Minibinder variants against an archaeal DUF2240 family protein

The target is a DUF2240 family protein from Archaea, possibly a single domain of it.

Target sequence: MTSELEVALAQVFAKKGKGELAEKEFVFAASFDLRWFTPKEAQRLLDIGIESELLVLDGDKVKPTFDHRSVKAPSGYKPSPELLRSPTRPKGMFLKLVDKISAEKEVPAKKVISEVNTIQDRMGVETEVAVLIVARSYGIDVGKYLDEIEEGIATRYKKK

Starting binder sequence: SRVERAFAIIDELVEEAGDERLKRYRNLLKMQVELKMKENPDYTLEDVVEFFRKFKEEVKKPN

This is the structural model for those sequences.
Amino acid sequence: MTSELEVALAQVFAKKGKGELAEKEFVFAASFDLRWFTPKEAQRLLDIGIESELLVLDGDKVKPTFDHRSVKAPSGYKPSPELLRSPTRPKGMFLKLVDKISAEKEVPAKKVISEVNTIQDRMGVETEVAVLIVARSYGIDVGKYLDEIEEGIATRYKKK
Amino acid sequence: SRVERAFAIIDELVEEAGDERLKRYRNLLKMQVELKMKENPDYTLEDVVEFFRKFKEEVKKPN
């Protein structure tokens, strides 16, 4: 099963006609050659590829770990901007706060979610409220998220 | 209505507590109580008071 990330990465190497690229070559290909991204966004794509183990760094060269030459793209393919958020899909307030807690307090996201579930069961509140309580218990200031949480809950229940 | 009475109780309890942090949650608490009352016709005004007490205790816990 070929992901969009695999398609995008394969196209970068296909654009240059090489099986490996210097890091700067990769960035230039995705930004100026293909006109997909800014150079900063192209660096983000490279980083995501390495984090996903679809690219490997060998010295100053970047190489695919998969059979990129067999991967086909539609004519005129341009990746979705959402691709740069592949390891961080667009998030609702729940996941945004879970990731914030996990990063700031260095606890696994799985543990944070477990604590959210516990609060949710105990209090009988919406998930966003439960994660707000958990974030507060870790000493994180959640006041700037209150309006967004209220809007999200209100929108969800207006559709019912 | 029952919901309006619940809102008045939340307003009173938030002001009685005198905690500026709890005042920030006023709207959120009202929304949660409204949802509980809509989904559970047996949810009482006493349950509203107990929900507030639980919420206050969770927010006050040491970090």

All structures and effects on binding here are computed, not measured, and may be mistaken.

The first variant, E39P, is predicted to impair binding severely. In the starting design, E39 sits in the binder's second helix and only grazes target Y157 and K160. With proline there, no reliable complex emerges. So little contact is at stake that the likelier cause is the backbone: proline cannot donate a helical hydrogen bond and may distort the helix that carries much of the interface.

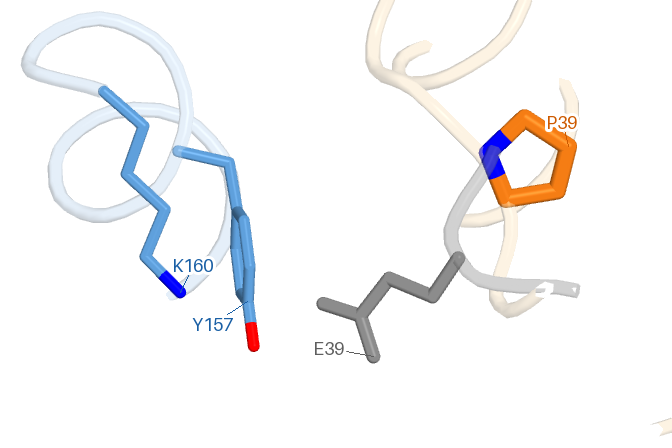
E39P laid onto the earlier design's pose near target Y157 and K160, with the old side chain gray, the new one orange and target residues blue. Throughout, dashed lines are the polar contacts of just the one model drawn; the text counts only contacts that most of the models share.

Y25N, L35R and F51Y together rank worse than the starting design. All three original side chains make hydrophobic contacts: Y25 with target L132 and L146, L35 with target E126 and Y157, and F51, on the third helix, with target M123 and V125. The variant's placement is uncertain. Each edit brings more polarity to a packed position, which may be the cost, but their effects cannot be separated.

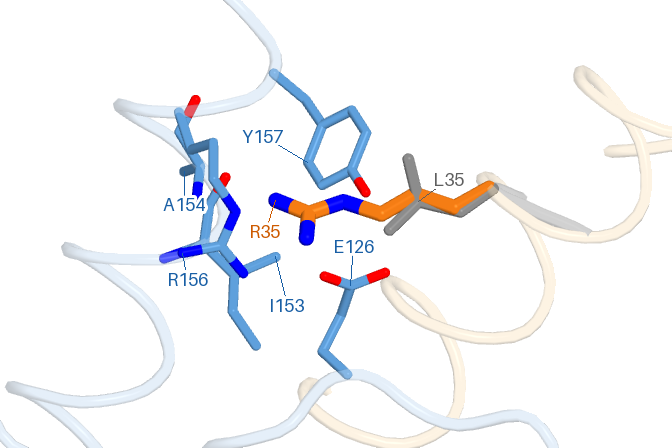
L35R laid onto the earlier design's pose, with target E126, I153, A154, R156 and Y157.

With R24E and E39L, predicted affinity falls. R24, on the second helix, forms a salt bridge with target D141, whereas E24 rests against target L146 and has no such partner. L39 makes no lasting contact. Reversing the charge near an aspartate is a plausible cause, though it is not tested alone.

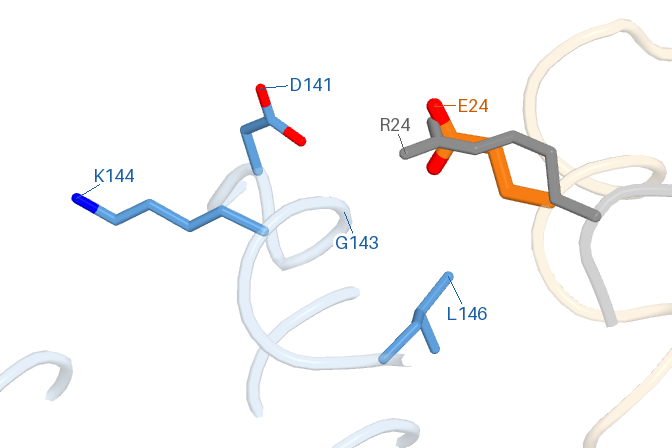
R24E with target D141, G143, K144 and L146.

M31Q is predicted to improve binding and becomes the incumbent. In the middle of the second helix, M31 lies against target E150, I153 and A154. Glutamine keeps the contacts with E150 and I153 and adds a hydrogen bond to the E150 backbone. Binder R24 also reaches target L146, and binder L28 reaches E150. The site seems to suit a side chain about as long as methionine that ends in a hydrogen bond donor.

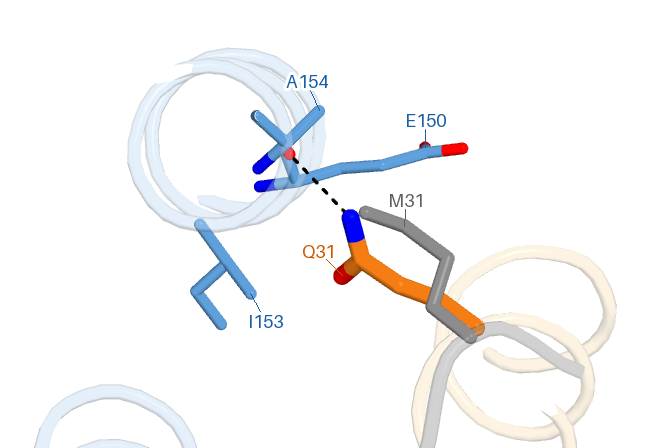
M31Q with target E150, I153 and A154.

The variant with I9V, N27G and L35I ranks higher, and all three edits are carried forward. Position 9, in the first helix, is out of steady contact before and after. Position 27 only brushes target E150 in either form, and I35 meets target E126 and Y157 as leucine did. Elsewhere, binder K61 gains a backbone hydrogen bond with target R136, while binder L28 loses target V129. These small shifts do not show which edit helps.

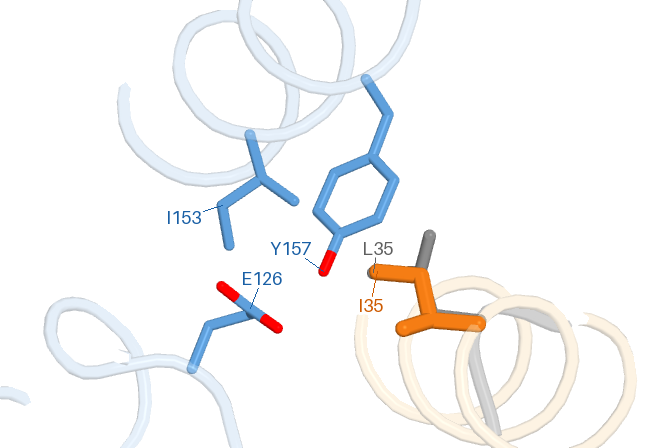
L35I with target E126, I153 and Y157.

Predicted affinity falls steeply with Y25Q, E39R and E58R. In the incumbent, Y25 lies on target V142 and L146, E39 hydrogen bonds to target Y157, and E58, on the third helix, forms a salt bridge with target R122. The variant cannot be placed with confidence. It removes an aromatic ring from a hydrophobic patch and puts a positive charge where R122 had an acidic partner, and either could contribute.

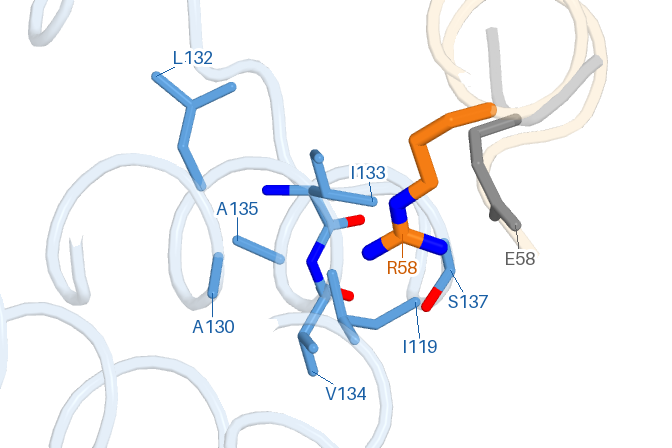
E58R laid onto the earlier design's pose, with target I119, A130, L132, I133, V134, A135 and S137.

L28I, Q31T and F55L rank far lower than the incumbent. L28 touches target E150, and I28 adds target L132, L146 and I149. T31 meets target I153 and A154 but lacks glutamine's hydrogen bond to the E150 backbone. L55, on the third helix, touches target M123 and I133 as phenylalanine did. The rest of the interface shifts: binder E39 gains a salt bridge with target K160, but binder K36 and K61 lose their hydrogen bonds to target M123 and R136. The wider reach at position 28 apparently does not offset the lost bonds and the smaller side chain at 55.

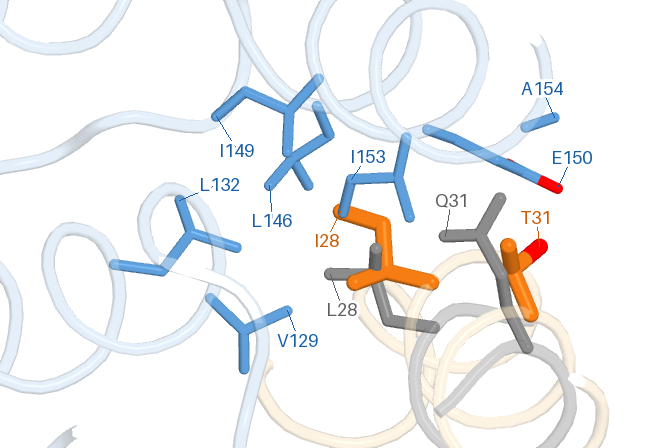
L28I and Q31T with target V129, L132, L146, I149, E150, I153 and A154.

On its own, L28D is predicted to impair binding heavily. The incumbent's leucine touches target E150 and sits near the hydrophobic target residues V129, L132, L146 and I149. Aspartate leaves the binding mode unresolved. A carboxylate there would probably shed water without finding a partner, and would also face the negative charge of E150.

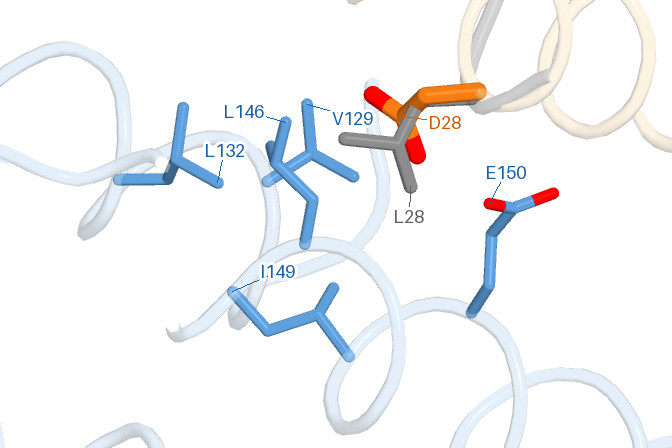
L28D laid onto the earlier design's pose, with target V129, L132, L146, I149 and E150.

L28H also ranks far worse. Histidine replaces the same leucine beside target E150, and again there is no dependable model of the complex. Since histidine is usually neutral, charge repulsion cannot be the whole explanation at this position. The mostly nonpolar surroundings seem to reject polar groups, and a rigid ring may also fit badly.

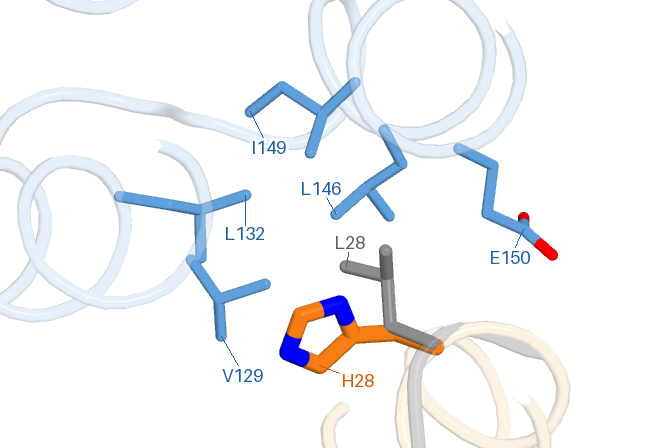
L28H laid onto the earlier design's pose, with target V129, L132, L146, I149 and E150.

Combining Q32R, E39K and E58F brings a large fall in predicted affinity. Q32, central in the second helix, nestles against target V125, E126 and V129 and hydrogen bonds to the E126 backbone. E39 bonds to target Y157, and E58 pairs with target R122. No trustworthy arrangement is found for the variant. Several specific polar interactions are disturbed at once, so the loss cannot be assigned to one edit.

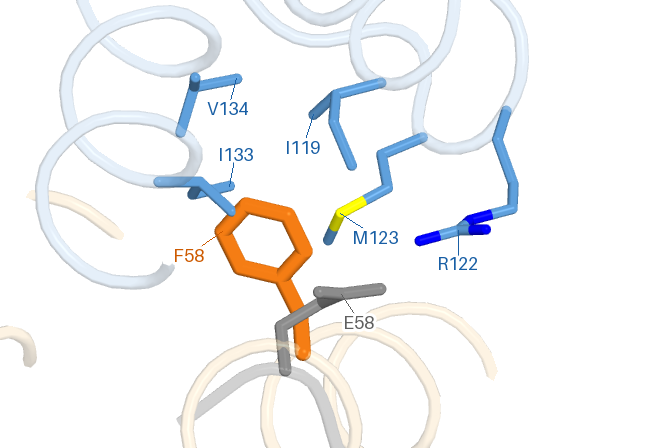
E58F laid onto the earlier design's pose, with target I119, R122, M123, I133 and V134.

V14L, E39S and K60R rank better and give the new incumbent. Position 14 in the first helix and position 60 in the third have no steady contact with the target in either form. S39 gives up glutamate's hydrogen bond to target Y157, so that bond appears dispensable. Binder E58 newly touches target I119, but the contacts offer little explanation for the gain.

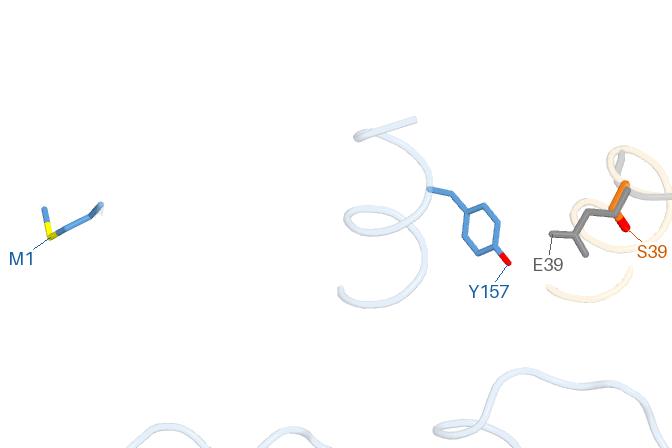
E39S with target M1 and Y157.

R21N with K54R leaves predicted affinity about the same, and the incumbent stays. R21, on the second helix, sits close to the like charge of target R136, which the neutral N21 hardly reaches. R54 leans on target M123 as lysine did. Binder L28 gains target I149, while binder E57 loses a salt bridge with target R122, and binder R24 and E58 lose target L146 and I119. Any relief from repulsion may be small or cancelled by these losses.

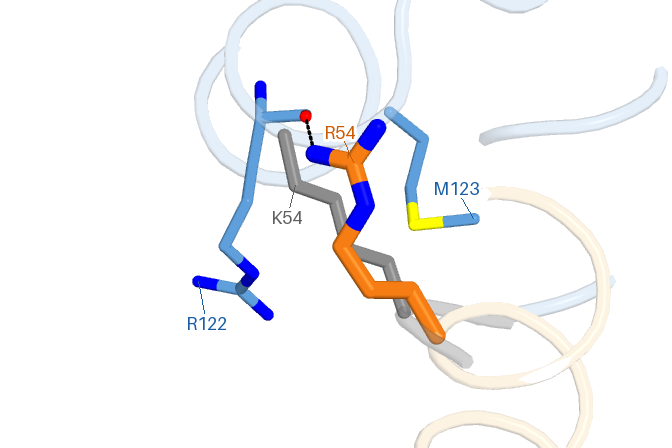
K54R with target R122 and M123.

The single edit F55I ranks far lower. F55 spans target M123 and I133, whereas isoleucine reaches only M123. Neighbouring contacts loosen too: binder F51 leaves M123 and binder E58 leaves target I119. The large, flat ring probably fills this hydrophobic site and seats the third helix in a way that a smaller aliphatic side chain cannot.

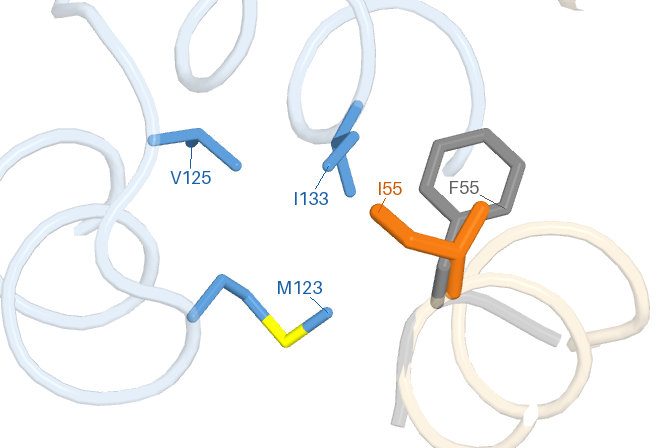
F55I with target M123, V125 and I133.

Q31D, F55L and V59L are predicted to impair binding greatly. In the incumbent, Q31 bonds to the backbone of target E150, F55 covers target M123 and I133, and V59 touches target R136 and makes a backbone hydrogen bond with it. The variant has no well-defined position on the target. Aspartate lacks glutamine's donor and brings negative charge toward E150, and the ring at 55 is again missing. Both are plausible costs, and the part played by V59L is unknown.

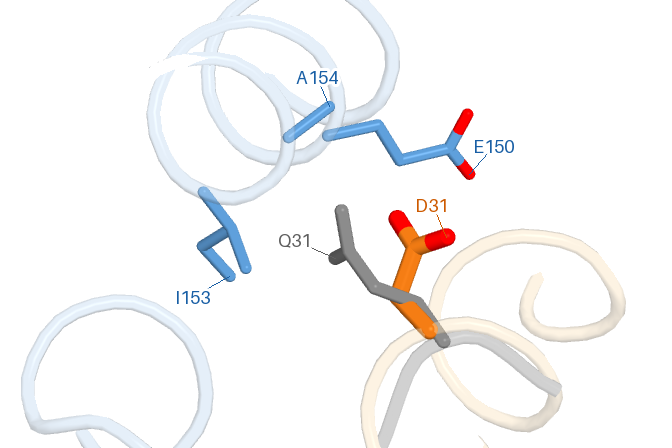
Q31D with target E150, I153 and A154.

Predicted affinity drops sharply with R21K, I35F and K54R. K21 has no steady contact, where arginine lay near target R136. F35 touches target Y157 as isoleucine did, and R54 stays on target M123. Binder N63 gains target S137, and binder E57 loses its salt bridge with target R122. These changes hardly account for so large a drop. Because K54R also appeared in a neutral variant, the bulk of F35 is a reasonable suspect, though unconfirmed.

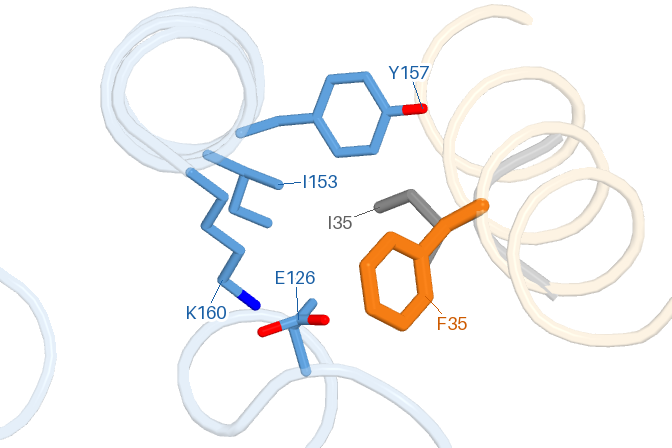
I35F with target E126, I153, Y157 and K160.

S39E with K56A is predicted to improve binding, and the pair joins the incumbent. Position 39 returns to its starting glutamate and regains the hydrogen bond to target Y157 that serine lacks. Position 56, on the third helix, has no steady contact as lysine or alanine. The binder's terminal N63 also settles against target R136 and S137 and bonds to the R136 backbone. The restored bond may help, as may alanine's preference for helices, but neither edit is isolated.

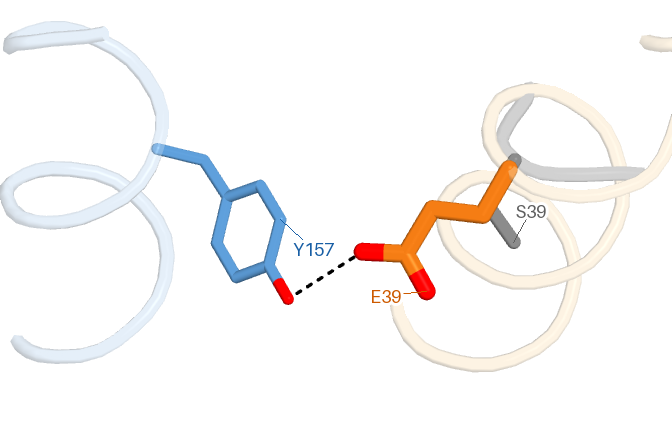
S39E with target Y157.

R24Y and K36Q rank much worse. Y24 lies against target G143 and L146 but cannot keep arginine's salt bridge with target D141. K36, on the second helix, hydrogen bonds to the backbone of target M123 and G124, and Q36 retains only G124. Binder Y25 and V59 also lose their packing with target L132 and R136. Both edits remove a positive charge from an acidic or backbone partner, and the new nonpolar contact seems a poor substitute.

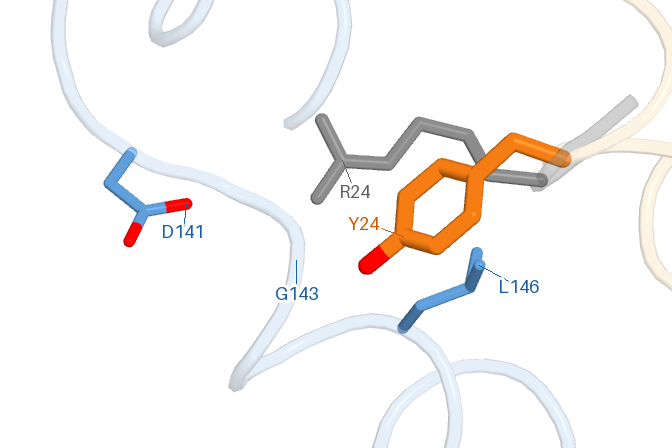
R24Y with target D141, G143 and L146.

I35E alone lowers predicted affinity. Isoleucine rests on target Y157, while glutamate makes no lasting contact. The binder shifts so that its first helix meets the target, with binder V3 and E4 on Y157 and binder F7 on target I153. Meanwhile binder R24, Y25 and L28 lose their packing with target L146, L132 and E150. A charge in place of a hydrophobic contact seems to unsettle the original arrangement.

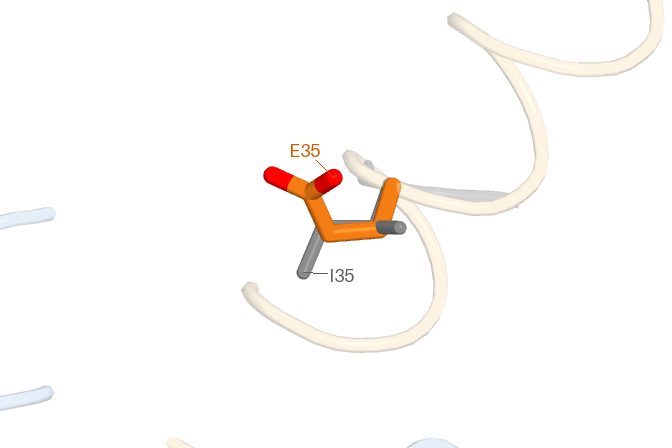
I35E with the old binder laid onto the new pose and no target residue near enough to draw.

The variant with E57L and N63D ranks far worse. Position 57 has no steady contact before or after. N63 bonds to the backbone of target R136 and touches target R136, S137 and G139, and D63 trades all this for a salt bridge with R136. Binder E58 and K61 lose their backbone hydrogen bonds with R136 as well. The new charge pair may pull the tail out of a better arrangement, although E57L could share responsibility.

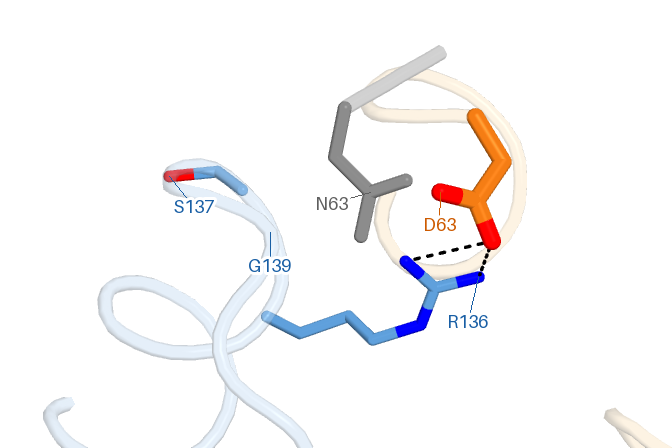
N63D with target R136, S137 and G139.

The best design overall is the incumbent reached with S39E and K56A. It ranks far higher than the starting design, and its interface is modelled with confidence. Its net edits are I9V, V14L, N27G, M31Q, L35I, K56A and K60R.

Final binder sequence: SRVERAFAVIDELLEEAGDERLKRYRGLLKQQVEIKMKENPDYTLEDVVEFFRKFAEEVRKPN

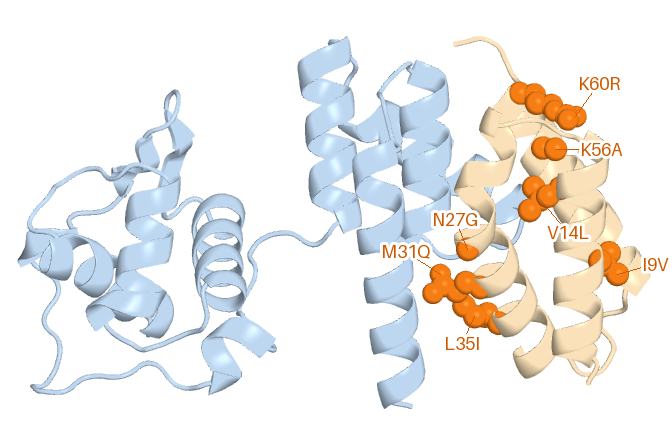
The final complex, with the target pale blue, the binder pale orange and side chains that differ from the start as orange spheres.

The predictions favor a binder whose second and third helices combine hydrophobic packing with well-placed polar groups. The clearest preferences, from single edits, are leucine over polar residues at binder position 28, glutamine at 31 to bond with the target E150 backbone, and phenylalanine at 55 across target M123 and I133. Position 35, against target Y157, does best with a medium aliphatic side chain. Binder Y25 on target L132 and L146, and binder F51 on target M123 and V125, complete the hydrophobic contacts, though they were changed only in combinations.

The favored polar contacts, also judged from combined edits, are binder R24 with target D141, binder E58 with target R122, binder Q32 with the target E126 backbone, and binder K36 with the target M123 and G124 backbone. Glutamate at binder position 39 is useful but seems optional, and a tail ending in a neutral N63 fits around target R136. The predictions argue against proline at 39, polar side chains at 28, a charge at 35, a smaller residue at 55, and giving up the existing salt bridges or backbone hydrogen bonds for new contacts.